# Designing an antibody Fv against Immunity protein 50

The target is Immunity protein 50 from Jiangella: MTPHSYAAFPSLHDVYLEDSWVLGVFPAEHEVTFRIEAVLTAAHPHYQPPKPGEQYCYALADLQIRSTAPIDHQLSGARPAVDRSGTSDLGNIDTFRPTGPSTWELRGDWGAVTVQHPHVDLALRGTTP

The starting design, numbered sequentially along each chain, is: VH: EVHLLESGGNLVQPGGSLRLSCAASGFSFSARIMSWVRQAPGKGLEWVSGVSGDGSTTDYADAVKGRFTITRDNSKNTLYLQMNSLRAEDTAIYYCAKLMSRRLTGPLSSWGQGTLVTVSS VL: DIQMTQSPSSLSASVGDRVTITCQASQDIDDNLAWYQQKPGKAPELRIYDASTLYTGVPSRFSGSGSGTDFTFTISSLQPEDIATYYCQQYDSLPLTFGPGTKVDIK

Folding the sequences together gives this model.
Amino acid sequence: MTPHSYAAFPSLHDVYLEDSWVLGVFPAEHEVTFRIEAVLTAAHPHYQPPKPGEQYCYALADLQIRSTAPIDHQLSGARPAVDRSGTSDLGNIDTFRPTGPSTWELRGDWGAVTVQHPHVDLALRGTTP
Amino acid sequence: EVHLLESGGNLVQPGGSLRLSCAASGFSFSARIMSWVRQAPGKGLEWVSGVSGDGSTTDYADAVKGRFTITRDNSKNTLYLQMNSLRAEDTAIYYCAKLMSRRLTGPLSSWGQGTLVTVSS
Amino acid sequence: DIQMTQSPSSLSASVGDRVTITCQASQDIDDNLAWYQQKPGKAPELRIYDASTLYTGVPSRFSGSGSGTDFTFTISSLQPEDIATYYCQQYDSLPLTFGPGTKVDIK
């Protein structure tokens, strides 16, 4: 099995982005933040057995992608939406892969982001010491 | 890019059987709920069936319950529709579609080009 | 089952015209409504979801509004490539149901 390209980022070890659910996308010139329900694999330090009726261990997280170069966003329609009647699903991060020597691209139903020399962090939310 | 390609549409007689396939790429197939939607010639769109990402939850339109079975093979990134006891009113273009939602209810963000099923004696 | 109706069933308009299509649900569906464009001989394509949110890559001349039972789809300046049949679709509950479609032509 070929490892995921984004395994190159230490903060994404033991995370499956393709099966993670995007809840919001917050763009800025040098940063984009994806609020997600991240899928954690069993090797992840914060792993817990999946809740009844769920396929995976999901953890609410912010996926933060930063660059010193301006980030290219194609995010029309991909705004955070808290719908009082239910869900605001923006799909998954269908791909996160290199498209050039230092260039990475993320794609999904929420749009596309192209970033040079990305610095990638995953900050778990809702878990307090 | 998302790509959905249906196949298996054919001419069959009433009472016959047919199996449709949909090859998927460009997204995590196992994460996404999939549906079949049909369109009779010159008519509107009709939802046929949906299946959850892991295949554990299915639902069907009343017109096809008991006759059609939706399945998926996540190892092959392929969605299937087994159609039995076919009737003239099942004649349609059958589209494979990908949902945005993690529930069987949601918008259909990507569609294949369709495969034609003709049921005629 | 939730019944969806659309108005008008067809229309003709000139390039540059503002086009408005309405959709009504038989019960409250909140904002769980999508709009699809189907060009002749092609598969449908998602244009609007959650009643008013443009799907990625959709031109800004398309817009949607409404909640509850009454919804509107608008093309602010009709273009030749917008010749299609437009369908609304509710996804509040199963079975998913579509409106009967509105055929849009150029005069």

Every structure and outcome here reflects how a prediction model sees the interface, not a laboratory measurement.

1. What do VL T53R and VL Y55H do together in CDR-L2? The calculation favors them, and both are carried forward. VL T53 only grazes target G77, whereas arginine hydrogen-bonds to its backbone and rests against target L90, despite the nearby positive charge of target R79. VL H55 keeps tyrosine's hydrogen bond and packing with target D109. Elsewhere, CDR-H1 gains hydrogen bonds and VH R32 loses a salt bridge to target D109. Arginine's reach may help, but neither substitution can be credited alone.

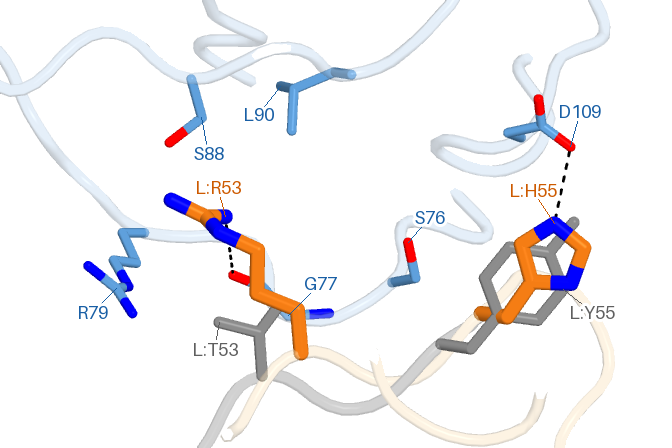
VL T53R and VL Y55H, with old side chains in gray, new ones in orange, and target G77, R79, L90 and D109 in blue. Only one of the repeated predictions is pictured each time, with dashes for its possible hydrogen bonds; the text follows the consensus of the predictions, so the two can differ.

2. How does VH R102H fare in CDR-H3? It is a predicted loss. Arginine lies against target W21 and Y58 and forms salt bridges with target E37 and E54. Histidine keeps only W21 and adds a hydrogen bond to target D89. Shorter and mostly neutral, it is probably a poor partner for the glutamates.

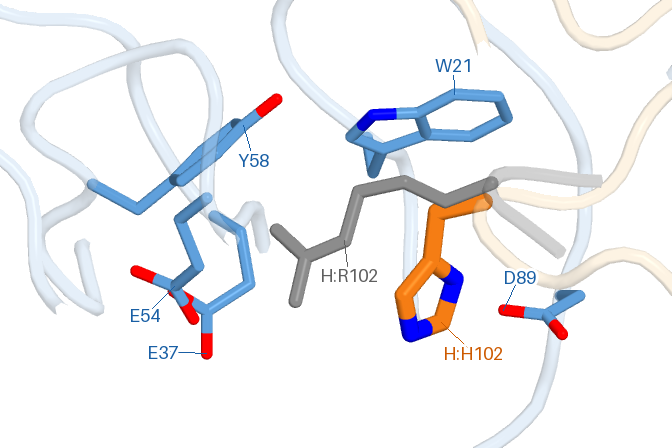
VH R102H with target W21, E37, E54, Y58 and D89.

3. What about VH M100D, in the same loop? The calculation strongly disfavors it. Methionine nestles against target L90 and D109, while the aspartate variant has no reliable modelled placement. A negative charge probably sits badly between a leucine and another aspartate.

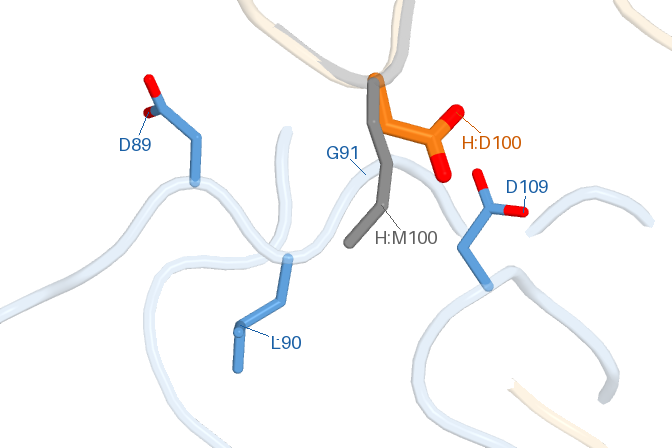
VH M100D, laid onto the earlier design's pose, with target D89, L90, G91 and D109.

4. What happens with VH S28R in CDR-H1? The result is a large predicted loss. Serine hydrogen-bonds to target Y16 and D19. Arginine might seem a natural partner for that aspartate, yet the complex becomes too uncertain to read, suggesting that fit matters more than charge here.

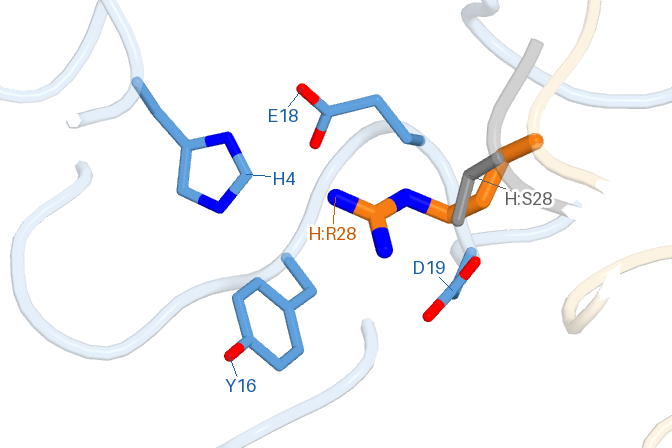
VH S28R with target H4, Y16, E18 and D19.

5. How does VH S28K fare alongside the framework substitution VL Y49H? The pair is strongly disfavored by the calculation. Lysine replaces the serine bonded to target Y16 and D19, and histidine replaces a tyrosine that leans on target L90. No dependable arrangement emerges, and either the longer side chain or the smaller, more polar ring could be responsible.

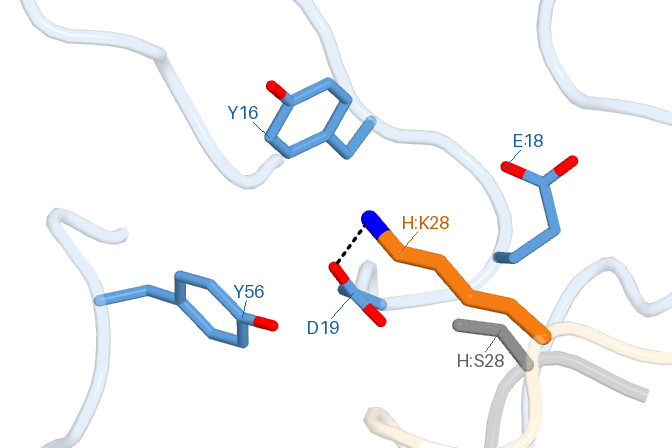
VH S28K with target Y16, E18, D19 and Y56.

6. What comes of combining VH S28Y with VH G53Q in CDR-H2? A large predicted loss follows. An aromatic ring replaces the hydrogen-bonding serine, and glutamine adds a side chain where glycine just brushes target Q55. Crowding at either site is plausible, but the new contacts cannot be assigned with confidence.

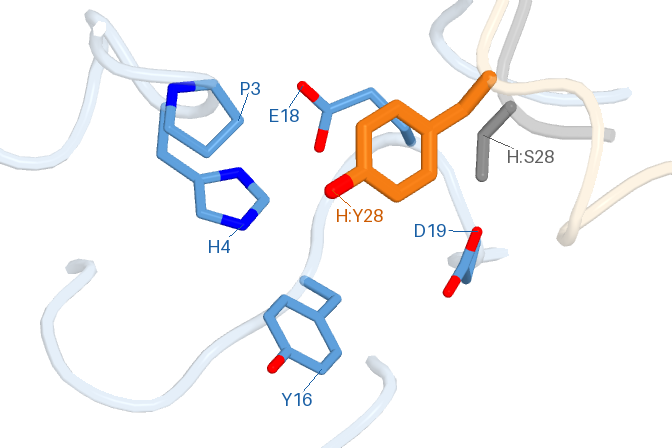
VH S28Y with target P3, H4, Y16, E18 and D19.

7. What does VH S28F do alone? It is heavily disfavored by the calculation, which finds no convincing way to seat the antibody. Phenylalanine cannot reproduce serine's side-chain hydrogen bonding at target Y16 and D19, and its bulk may not fit this polar spot.

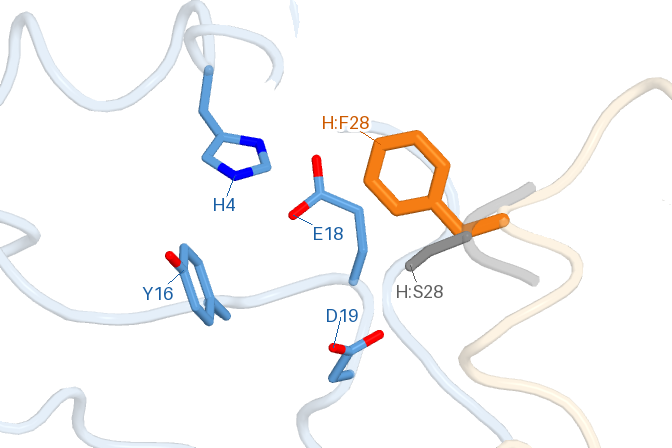
VH S28F with target H4, Y16, E18 and D19.

8. How does CDR-H3 respond to VH S101L? The predicted loss is large. Serine sits against target D89 and hydrogen-bonds to it. The variant's geometry is uncertain, but leucine would put a larger, nonpolar group beside that acid, with no hydroxyl to offer.

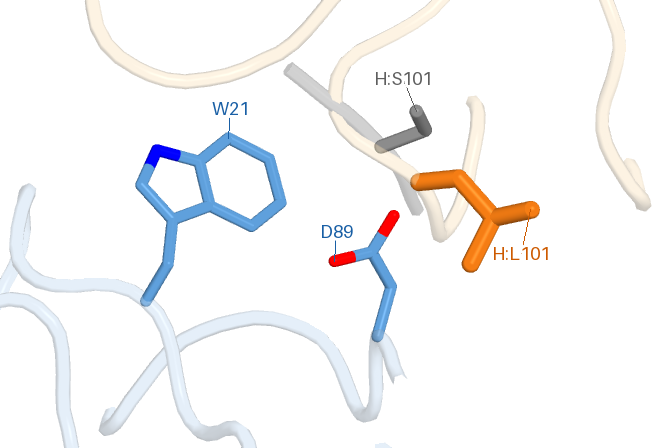
VH S101L with target W21 and D89.

9. What is the effect of VH S30T in CDR-H1? It brings a predicted gain and joins the best design so far. Threonine keeps the backbone hydrogen bond to target Q55 but gives up serine's bonds to target D19 and Y56, while VH R32 loses a salt bridge to target D19. The contacts do not explain the gain, though the branched side chain may steady the loop.

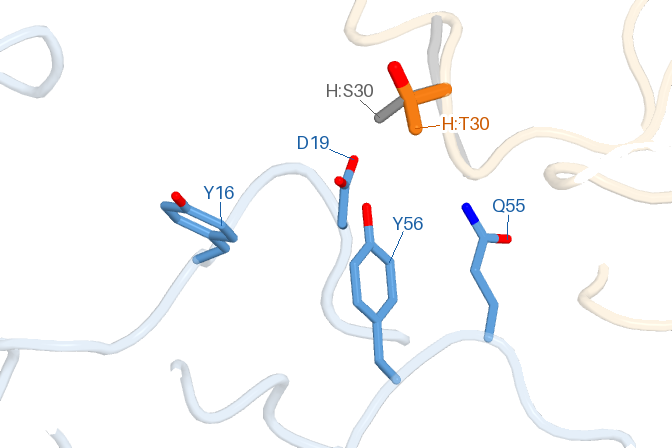
VH S30T with target Y16, D19, Q55 and Y56.

10. With VH T30 in place, how does VH S28Y fare alone? The calculation strongly disfavors it. Serine here hydrogen-bonds to target D19, whereas tyrosine yields no trustworthy model of the complex. A hydroxyl on a large ring apparently cannot stand in for one close to the backbone.

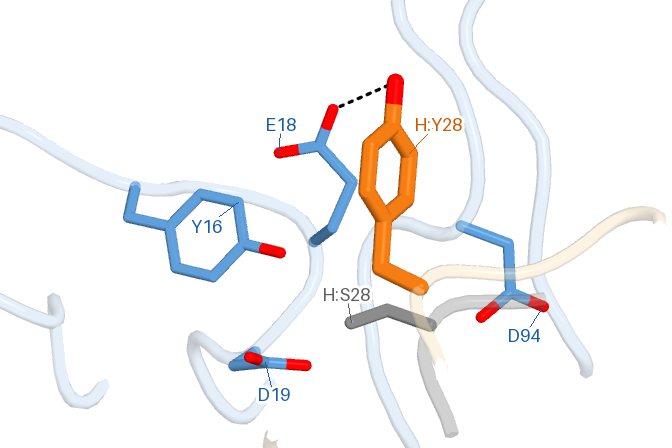
VH S28Y with target Y16, E18, D19 and D94.

11. What does VH I33V change in CDR-H1? It is favored by the calculation and is carried forward. Neither isoleucine nor the smaller valine touches the target consistently, but the hydrogen bond from VH S101 to target D89, seen in an earlier design, reappears. The effect is probably indirect, perhaps through how the loops pack together.

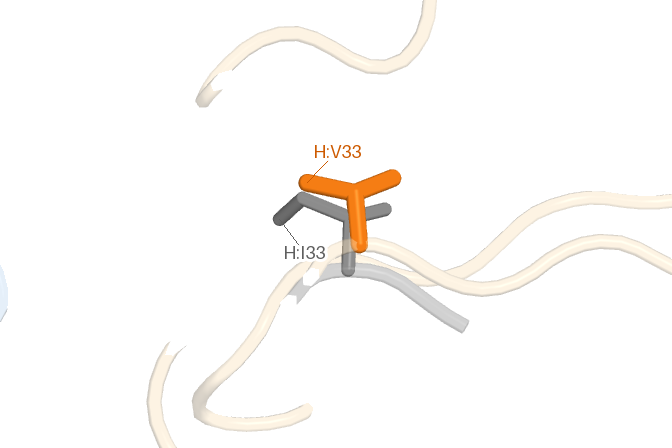
VH I33V, with no target residue close enough to draw.

12. What about VH L99G in CDR-H3? The prediction is essentially unchanged, and leucine stays. Neither residue makes a lasting contact with the target, which may be why removing the whole side chain matters so little.

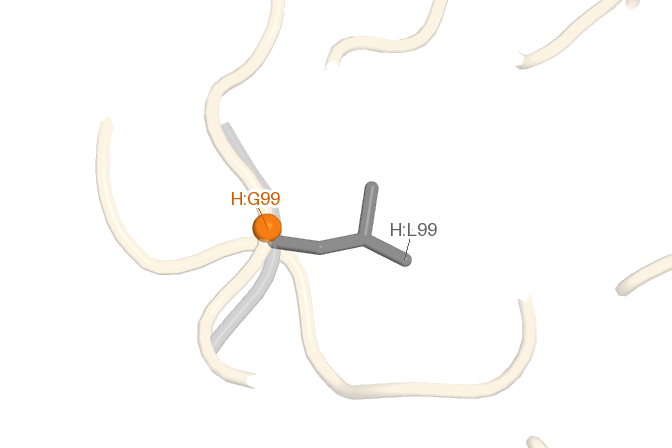
VH L99G, with no target residue close enough to draw.

13. What happens when VH T30R is paired with the reversion VL R53T? Together they produce a large predicted loss. VH R30 trades threonine's backbone bond to target Q55 for a salt bridge to target D19 and a hydrogen bond to target Y56. VL T53 touches target G77 but lacks arginine's hydrogen bond there and its contact with target L90. The antibody also shifts, and VH R32 loses its bond to target E18 and its packing against target N92 while pairing with target D109. The new salt bridges evidently do not compensate, though neither substitution can be singled out.

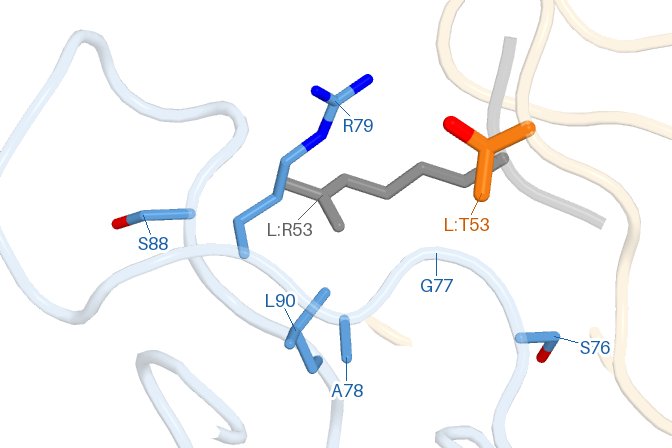
VL R53T with target S76, G77, R79 and L90.

14. How does VL D30N fare in CDR-L1? It comes out about level in the calculation and is not kept. Neither aspartate nor asparagine steadily engages the target, so this charge seems to matter little.

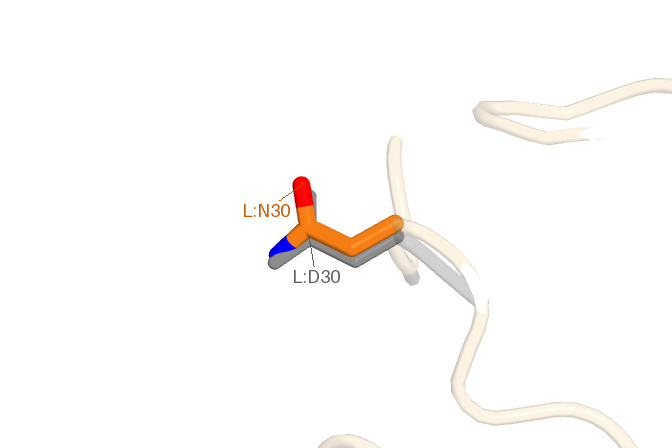
VL D30N, with no target residue close enough to draw.

15. What do VH R32H in CDR-H1 and VL D50N in CDR-L2 do together? They are strongly disfavored by the calculation. Histidine retains arginine's contact with target W21 and hydrogen bond to target N92, but loses the salt bridge to target D94 and the bond to the backbone of target E18. VL N50 hydrogen-bonds to target S88, which aspartate hardly reaches. The salt bridge from VH K98 to target D109 and contacts with target Q55 also disappear. Losing arginine's length and charge is a plausible cause, but the pair does not isolate it.

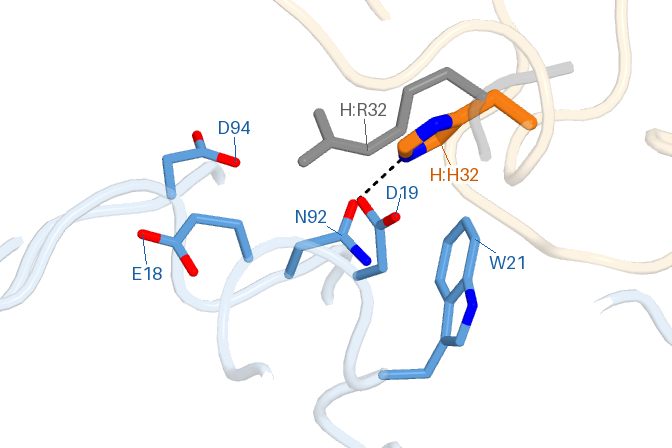
VH R32H with target E18, W21, N92 and D94.

16. What is the effect of VH M100Q in CDR-H3? It gives a predicted loss. Glutamine still lies against target L90 and D109, but a hydrogen bond to the backbone of target D89 replaces methionine's main-chain bond with target G91. Its similar length and lack of charge may explain why it costs less than aspartate, while the neighboring leucine probably prefers a nonpolar partner.

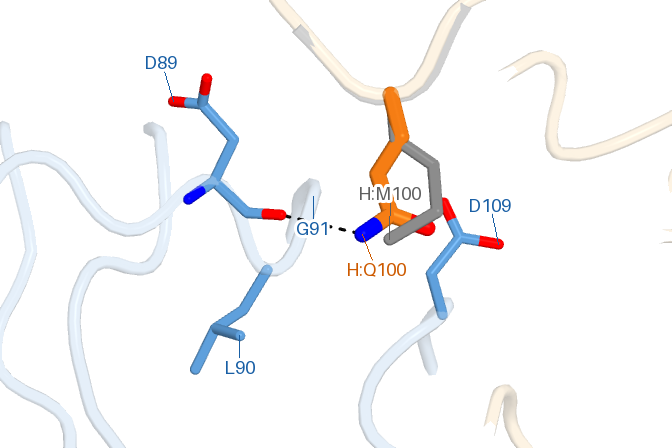
VH M100Q with target D89, L90, G91 and D109.

The best design overall is variant 11, carrying VH S30T, VH I33V, VL T53R and VL Y55H: VH: EVHLLESGGNLVQPGGSLRLSCAASGFSFTARVMSWVRQAPGKGLEWVSGVSGDGSTTDYADAVKGRFTITRDNSKNTLYLQMNSLRAEDTAIYYCAKLMSRRLTGPLSSWGQGTLVTVSS VL: DIQMTQSPSSLSASVGDRVTITCQASQDIDDNLAWYQQKPGKAPELRIYDASRLHTGVPSRFSGSGSGTDFTFTISSLQPEDIATYYCQQYDSLPLTFGPGTKVDIK

The calculation strongly favors it over the starting design, although confidence in its modelled interface is only moderate.

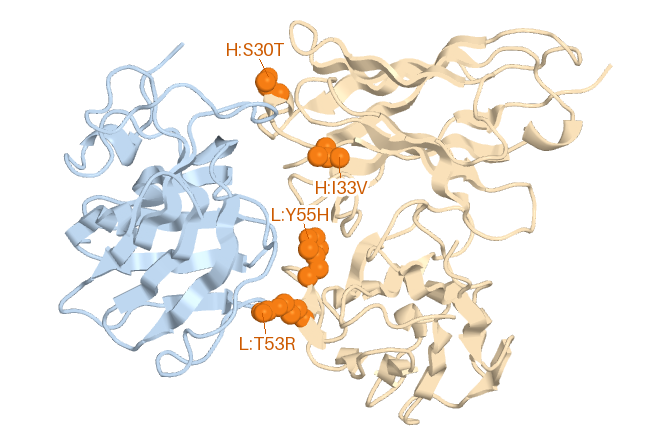
The final complex, with the target in pale blue, the binder in pale orange and the side chains that differ from the start as orange spheres.

The predictions favor a binder that meets this target's acidic surface with long, positive side chains. VH R102 pairs with target E37 and E54, VH R32 with target D94, VH K98 with target D109, and VH R103 with target D89. Around target L90, they favor nonpolar VH M100, accompanied by VL Y49 and VL R53, the latter favored jointly with VL H55 at target D109. Small hydroxyl side chains suit VH S28 and VH S101, facing target D19 and D89 respectively. VH T30 and VH V33 help for less visible reasons.

The predictions argue against bulk at VH 28, even when positively charged, and against leucine at VH 101, polar or acidic replacements at VH 100, and histidine at VH 102 and possibly VH 32.